User: My target is an archaeal lipoate-protein ligase, or possibly one domain of it: MHTQAMEKVEGGKLLVIKVDFGDKIEKVDITGDFFAHPEESIKEIEKRLAGIKKDFDEKEIAEELQKVIAEKGYQLIGLDAAAIARVLKKAVDQK

My starting nanobody is: EVQLVESGGGVVQPGGSLRLSCVASRIDFEIYLMAWYRQTPGNQRDWLATISFLGYTDYADSVKGRFTVSRDNAKNTVYLQMNSLRPEDTALYYCRDRIEEYWGQGTLVTVSS

Structure prediction before any mutation:
Amino acid sequence: MHTQAMEKVEGGKLLVIKVDFGDKIEKVDITGDFFAHPEESIKEIEKRLAGIKKDFDEKEIAEELQKVIAEKGYQLIGLDAAAIARVLKKAVDQK
Amino acid sequence: EVQLVESGGGVVQPGGSLRLSCVASRIDFEIYLMAWYRQTPGNQRDWLATISFLGYTDYADSVKGRFTVSRDNAKNTVYLQMNSLRPEDTALYYCRDRIEEYWGQGTLVTVSS
């Protein structure tokens, strides 16, 4: 399946998540009106989401992403772990 | 430029166990979605197991219950624990990076009486 979801997050900034999935997430594409440093941080987050079950627990994924963001020192403005998990769940739940 | 390096293969009797390891050759190369395969002479590589960065796993029916894939993200390493080994498990075992599509060189497992 290929789906997408979007949400206006804090400050009216757009977050768009496109996802390819079967029983598991195969590919994630995160775009929008946000700042991310280092430049690679978003791609590295996308790679970490590959292979998780499509019926993942949103809170669990948000917590795991927050740990990665903190450990790697990613600087995200207009985007956070909770928003990524929420919009990703919305995308995989599309009907 | 980057190589995956499997280790832990060897000769073991039927019913025995082995643990395989897979690491990247460069310290700065992070592994994400990883899989194990095996190959016997004259055949294609068979998928065995997959593990995501966050620890989600999947297994081929032929190895479910006997093989366990795991990872240690602090060591940037994935493992394959192989239990209750049978002669038909004799093969060259490979790890594969499913994001960048790199293969390892393989480690040989021989199960013989």

Where do they meet?

Advisor: The site spans the target's helical residues Lys47, Arg48 and Glu60 to Val68, the loop from Ala50 to Lys53, and a strand carrying Lys24 and Glu26. Numbering is sequential along each chain, with no antibody scheme. All structures and outcomes here are computed, and none has been confirmed by experiment.

User: Take Y32D, F53L and Y56F. Binder Tyr32 rests on target Lys47 and Arg48, and binder Phe53 on that same arginine. Binder Tyr56 lies against target Ile52, Lys53 and Ile61 and hydrogen-bonds to Glu60. Do these swaps tighten or loosen the modelled complex?

Advisor: They loosen it greatly, and no reliable pose emerges. Losing two rings and a hydrogen-bonding hydroxyl could explain that, but the effects cannot be separated. The start remains the parent, meaning the best design so far.

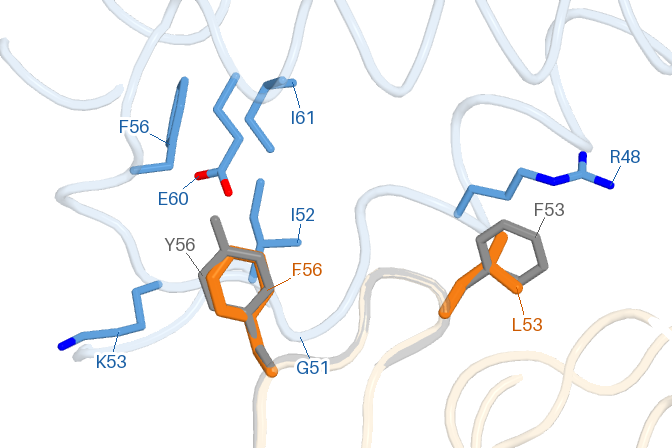
Y56F and F53L are laid onto the parent's pose near target Arg48 and Glu60, with old side chains gray, new ones orange and target residues blue. Dashes in these pictures mark polar contacts in a single prediction; the discussion ignores those that don't recur across predictions.

User: Binder Ser52, Phe53 and Ile99 touch target Gly51, Arg48 and Lys47, respectively. Should I prioritize a mutant with S52A, F53L and I99Y?

Advisor: No, predicted binding falls sharply. The nanobody has no dependable placement, so contacts cannot say whether the lost hydroxyl, the lost ring or the added bulk in CDR3 is responsible.

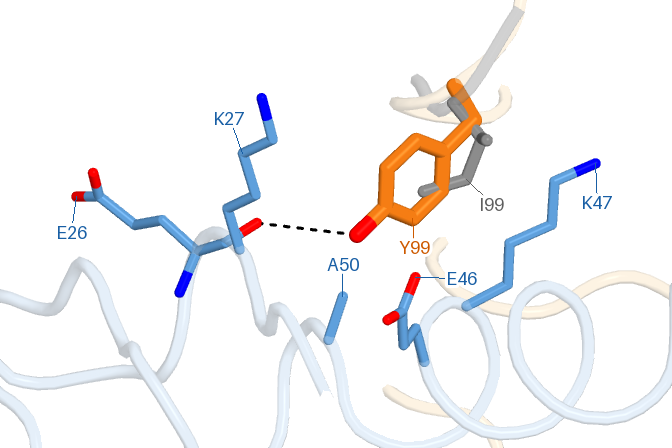
I99Y is shown with target Glu26, Lys47 and Ala50.

User: Y32S and F53Y change the two binder rings on target Arg48. Should this mutant bind worse than the parent?

Advisor: Yes, it is predicted to bind far worse, with an uncertain pose. Tyrosine preserves the ring at 53, while serine removes most of the side chain at 32, making Y32S the likelier cause.

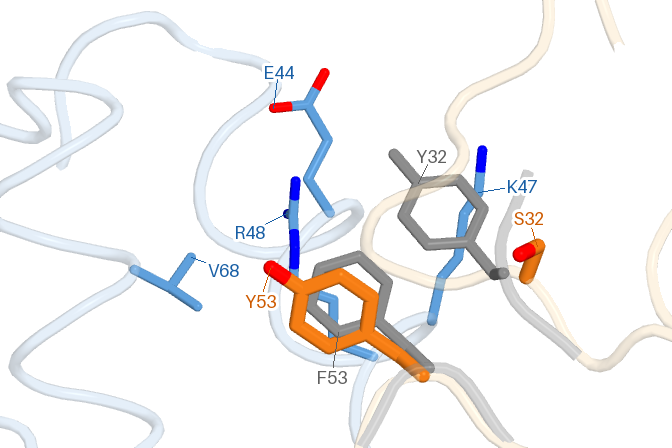
Y32S and F53Y are overlaid on the parent's pose beside target Lys47 and Arg48.

User: At those same two positions, does Y32H with F53L improve on the parent?

Advisor: No, computed binding declines steeply, and no clear arrangement appears. Histidine and leucine may cover the long target side chains less well than the larger rings do.

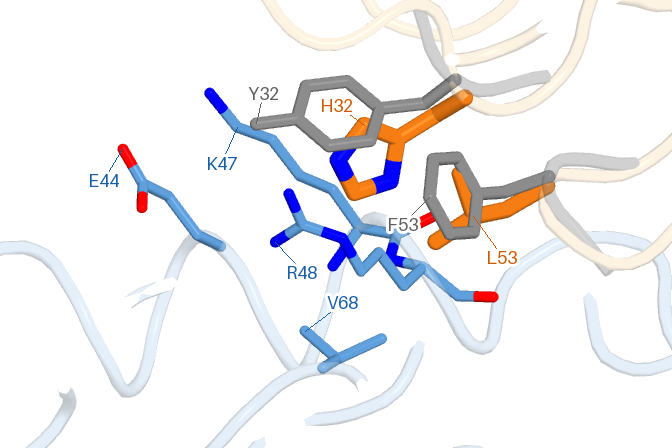
Y32H and F53L are placed on the parent's pose near target Lys47 and Arg48.

User: Binder Leu33 touches target Ala50, and binder Leu54 touches target Ile52 and Glu64. Explain briefly how L33F with L54F changes binding.

Advisor: The pair boosts predicted binding, and this mutant becomes the parent. Binder Phe33 reaches target Lys24, Ala50 and Gly51, while binder Phe54 settles against target Arg48, Glu64, Leu65 and Val68. Two salt bridges disappear, from binder Glu30 to target Lys72 and from binder Glu100 to target Lys47. Broader nonpolar packing probably outweighs them, though neither swap can be credited alone.

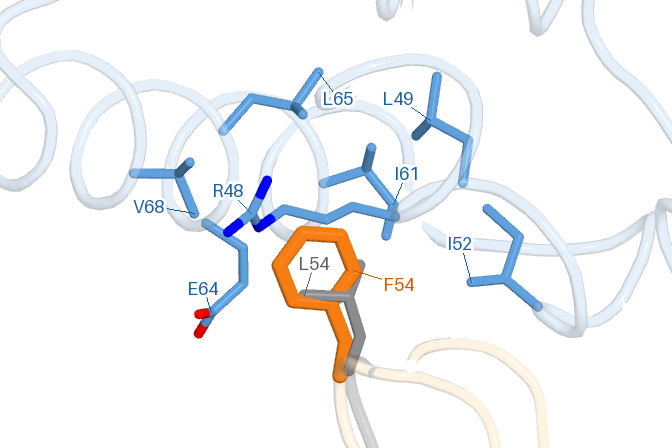
L54F is shown among target Arg48, Glu64, Leu65 and Val68.

User: In this parent, binder Phe53 leans on target Arg48, and binder Arg98 forms a salt bridge with target Glu26. Do F53L and R98N tighten or loosen the modelled complex?

Advisor: They loosen it severely, leaving no trustworthy pose. Neutral asparagine cannot keep the salt bridge, which may compound the loss of the ring.

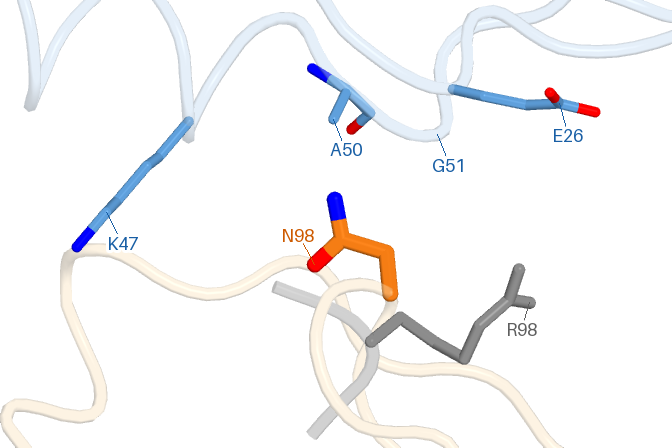
R98N is shown with target Glu26 and Ala50.

User: Binder Tyr32 covers target Lys47 and Arg48, and binder Phe33 covers target Lys24, Ala50 and Gly51. Is Y32Q with F33A worth prioritizing?

Advisor: No, expected binding drops a long way, and the placement is unresolved. Removing two neighboring rings plausibly strips CDR1 of much of its packing surface.

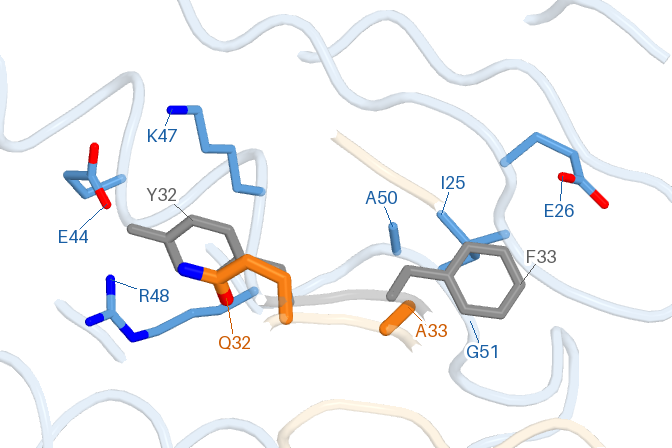
Y32Q and F33A appear beside target Lys47, Arg48 and Ala50.

User: Consider Y56L, T57R and I99V. Binder Tyr56 holds target Ile52, Lys53, Glu60 and Ile61; binder Thr57 grazes target Lys53; binder Ile99 meets target Lys47. Should this mutant bind worse?

Advisor: Yes, far worse in the prediction, with no settled pose. Leucine cannot hydrogen-bond to target Glu60, and an arginine near target Lys53 might be repelled.

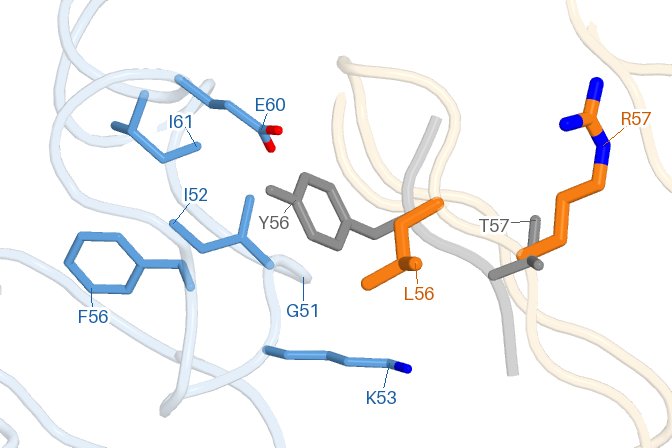
Y56L and T57R appear with target Lys53, Glu60 and Ile61.

User: Binder Phe54 sits against the target helices, while binder Asp58 and Arg98 pair with target Lys24 and Glu26. Does the F54L, D58R and R98N version have improved binding?

Advisor: No, predicted binding declines heavily, and no convincing complex forms. The likely costs are two salt bridges, a smaller side chain at 54 and a positive charge facing target Lys24.

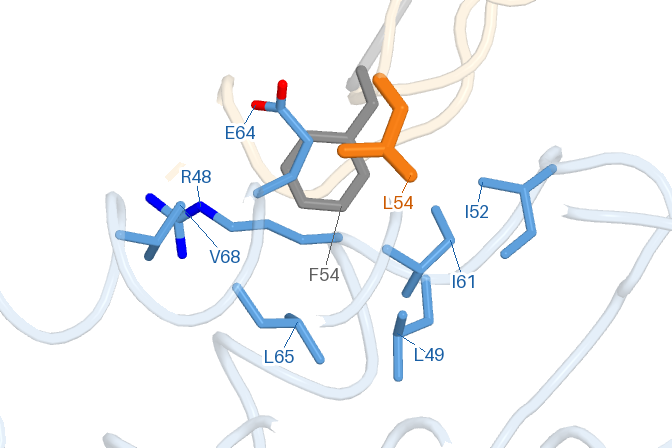
F54L is laid onto the parent's pose among target Arg48, Leu65 and Val68.

User: The binder rings at 32, 33 and 53 together touch target Lys24, Lys47, Arg48, Ala50 and Gly51. How do Y32V, F33R and F53L change binding?

Advisor: They badly erode modelled binding and leave the pose undetermined. All three rings go at once, and arginine may be unwelcome on a surface already rich in positive charge.

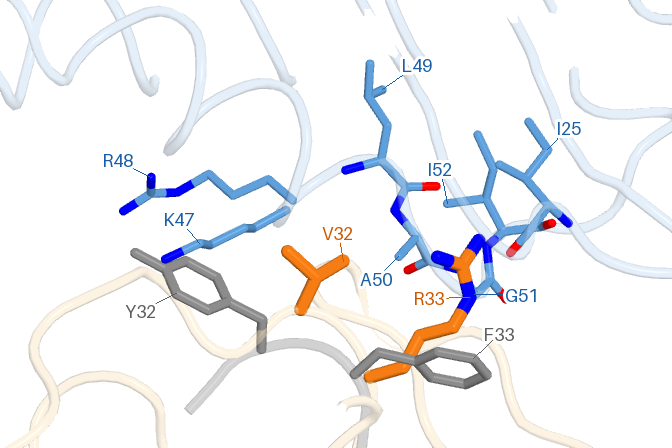
F33R and Y32V are overlaid on the parent's pose near target Lys47, Arg48 and Ala50.

User: Binder Glu30 forms a salt bridge with target Arg48, which binder Phe53 also touches, and binder Phe33 meets target Lys24, Ala50 and Gly51. Do E30Q, F33Y and F53Y tighten or loosen the complex?

Advisor: They tighten the modelled complex, and all three carry forward into the new parent. Binder Gln30 only brushes target Arg48, binder Tyr53 stays on it, and binder Tyr33 keeps target Ala50 and Gly51. Elsewhere, binder Ser52 gains target Ile52, and binder Glu100 regains its bridge to target Lys47.

Neither new hydroxyl shows a hydrogen bond to the target, so the gain may reflect a subtle reseating. Since Tyr53 is acceptable here, the earlier suspicion of Y32S grows.

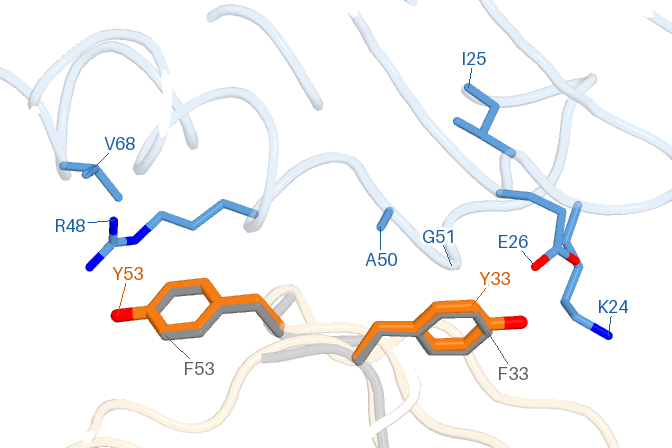
F33Y and F53Y are shown with target Arg48, Ala50 and Gly51.

User: Binder Thr50 hardly reaches target Lys24, and binder Tyr53 lies on target Arg48. Should I prioritize T50I with Y53M?

Advisor: No, computed binding falls greatly, without a credible pose. Flexible methionine may be a poor substitute for a flat ring against arginine, though isoleucine could also disturb CDR2.

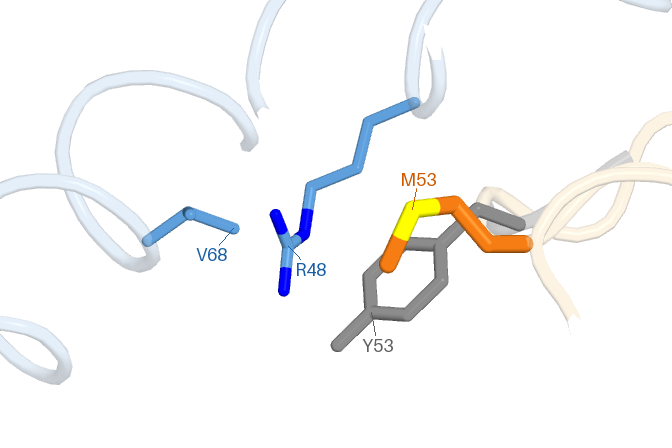
Y53M is placed on the parent's pose beside target Arg48 and Val68.

User: Y33F alters the binder ring on target Ala50 and Gly51, and Y56P replaces the one on target Ile52, Lys53, Glu60 and Ile61. Should this mutant bind worse than the parent?

Advisor: Yes, it is expected to bind far worse. Binder Phe33 keeps both contacts, but Pro56 has no consistent target contact, and binder Glu100 loses its salt bridge. Because Phe33 serves in an earlier parent, proline is the probable culprit: it removes the packing and hydrogen bond and may distort the backbone.

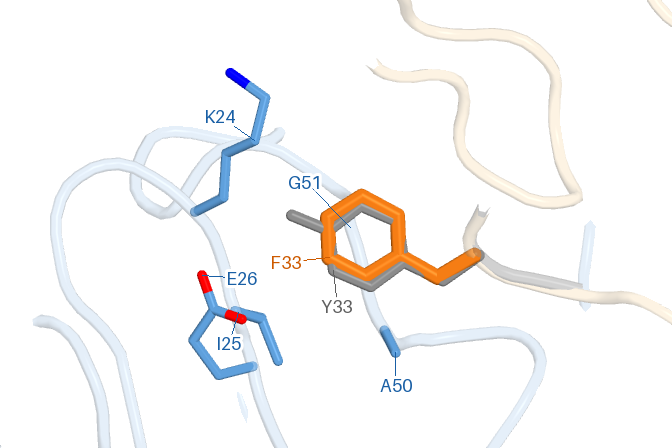
Y33F is shown near target Ala50 and Gly51.

User: Binder Tyr53 and Phe54 share target Arg48, and Phe54 also touches target Glu64, Leu65 and Val68. Does Y53E with F54Q improve binding?

Advisor: No, predicted binding declines drastically, and the nanobody cannot be placed with confidence. Glutamate could in principle pair with arginine, but these polar side chains probably cannot replace the rings' packing.

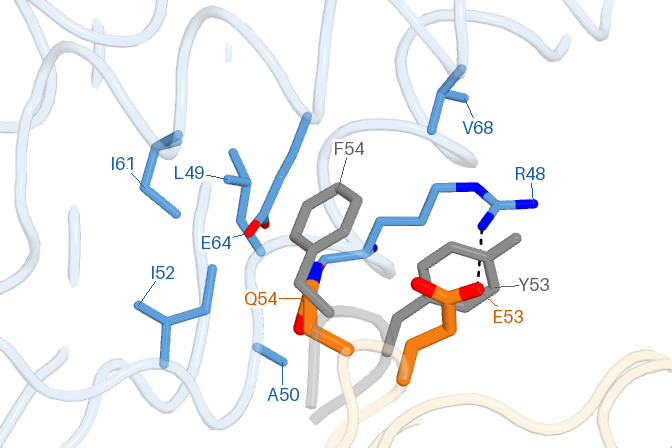
F54Q and Y53E appear with target Arg48, Glu64 and Val68.

User: Binder Tyr32 contacts target Lys47 and Arg48, binder Ser52 contacts target Gly51 and Ile52, and binder Thr57 has no stable partner. How do Y32R, S52T and T57W change binding?

Advisor: They erode predicted binding severely, with no firm pose to inspect. Arginine would face two positive residues, and threonine's extra methyl might crowd the target loop.

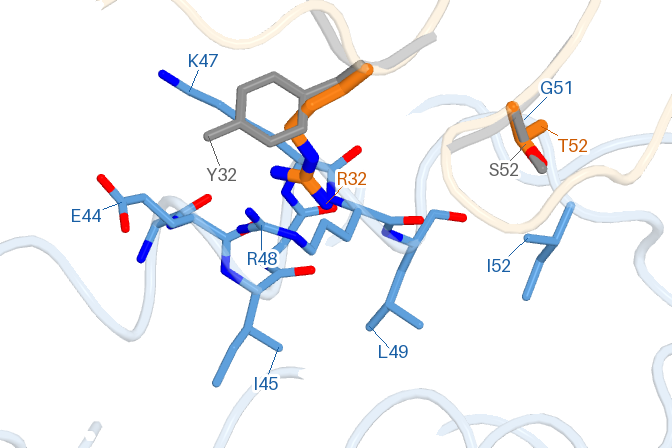
S52T and Y32R are laid onto the parent's pose near target Lys47, Arg48 and Gly51.

User: Returning to binder Tyr53 on target Arg48 and binder Phe54 against the helices, do Y53F and F54I tighten or loosen the modelled complex?

Advisor: They loosen it greatly. Binder Phe53 still meets target Arg48, but binder Ile54 touches only target Ile52. Binder Ser52 loses that isoleucine, and binder Glu100 loses its bridge. Binder Tyr33 gains packing and a hydrogen bond with target Glu26, and binder Thr50 now presses on target Lys24, yet these do not compensate. Earlier parents carry Phe53, so lost helix packing at 54 is the likelier cause.

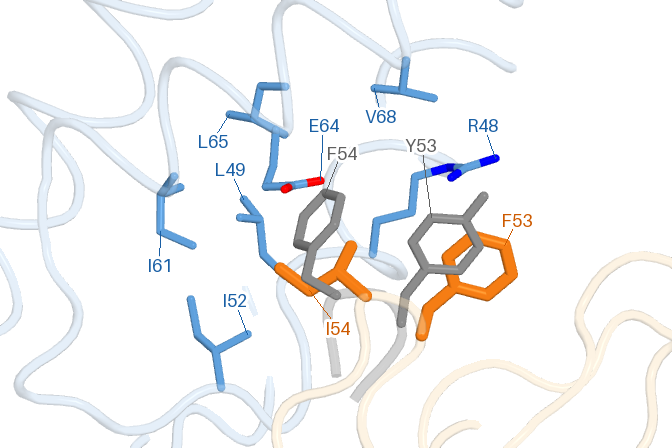
F54I and Y53F are shown with target Arg48, Ile52 and Leu65.

User: Y33I and Y53R replace the binder rings on target Ala50, Gly51 and Arg48. Should I prioritize them?

Advisor: No, expected binding falls steeply, and the pose is unreliable. Branched isoleucine may fit the loop poorly, while the new arginine could repel target Arg48.

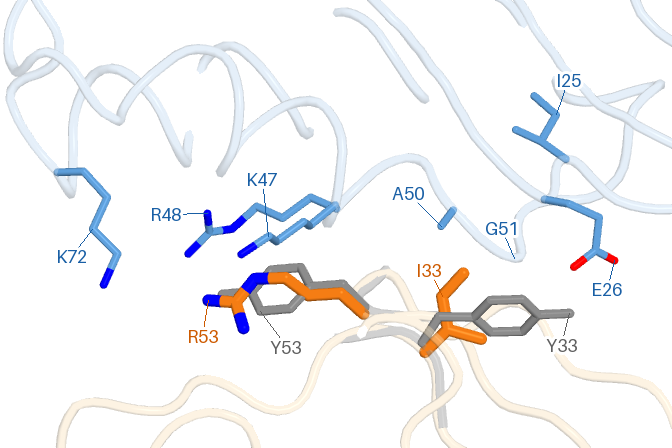
Y33I and Y53R are overlaid on the parent's pose near target Arg48, Ala50 and Gly51.

User: Binder Tyr32 rests on target Lys47 and Arg48, and binder Asp58 touches target Lys24 through packing and a salt bridge. Should Y32N with D58T bind worse than the parent?

Advisor: Yes, predicted binding is worse, though less drastically than in the other losses. Binder Asn32 keeps both contacts, and binder Thr58 touches target Lys24 without the bridge. Binder Gln30 gains packing and a hydrogen bond with target Arg48, and binder Ile99 reaches target Ala50. The pose can therefore survive without a ring at 32; the cost may come from the smaller side chain, the lost charge pair or both.

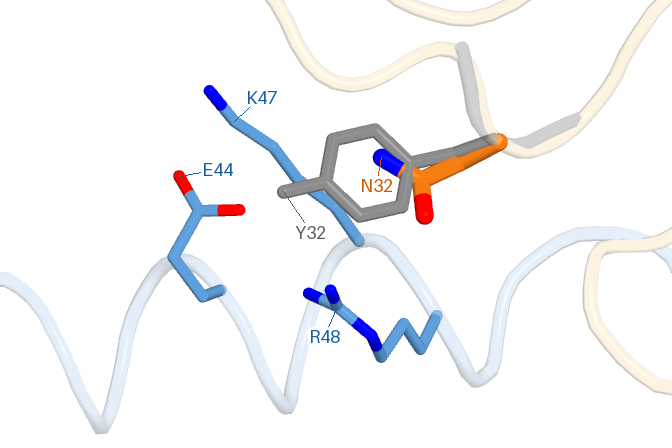
Y32N is shown beside target Glu44, Lys47 and Arg48.

User: Which design is best overall?

Advisor: The parent carrying E30Q, L33Y, F53Y and L54F relative to the start. It is predicted to bind far better than the starting nanobody, with a confidently modelled interface: EVQLVESGGGVVQPGGSLRLSCVASRIDFQIYYMAWYRQTPGNQRDWLATISYFGYTDYADSVKGRFTVSRDNAKNTVYLQMNSLRPEDTALYYCRDRIEEYWGQGTLVTVSS

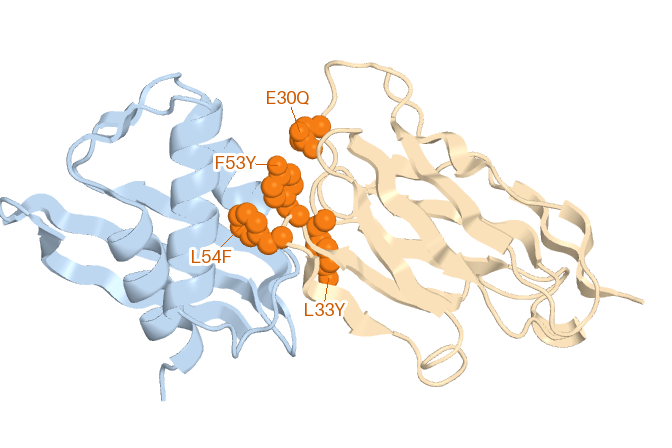
The whole final complex shows the target in pale blue and the binder in pale orange, with side chains that differ from the start as orange spheres.

User: What does this target want from a binder?

Advisor: The predictions favor aromatic packing bordered by complementary charges. The best-supported binder residues are Phe54, against target Arg48, Glu64, Leu65 and Val68, and Tyr56, which lies on the target loop and hydrogen-bonds to target Glu60. They also favor tyrosine at binder 32 over target Lys47 and Arg48, and tyrosine or phenylalanine at 33 and 53, covering target Ala50, Gly51 and Arg48.

Around these, the best design keeps a small Ser52 against the target loop and Ile99 on target Lys47. Binder Asp58, Arg98 and Glu100 pair with target Lys24, Glu26 and Lys47, respectively, whereas the charge at binder 30 appears dispensable.

The predictions disfavor trading the rings for small, aliphatic or charged side chains, placing proline at 56, and pointing arginine at the target's positive residues. Every mutant combines swaps, so these preferences for individual positions remain inferences.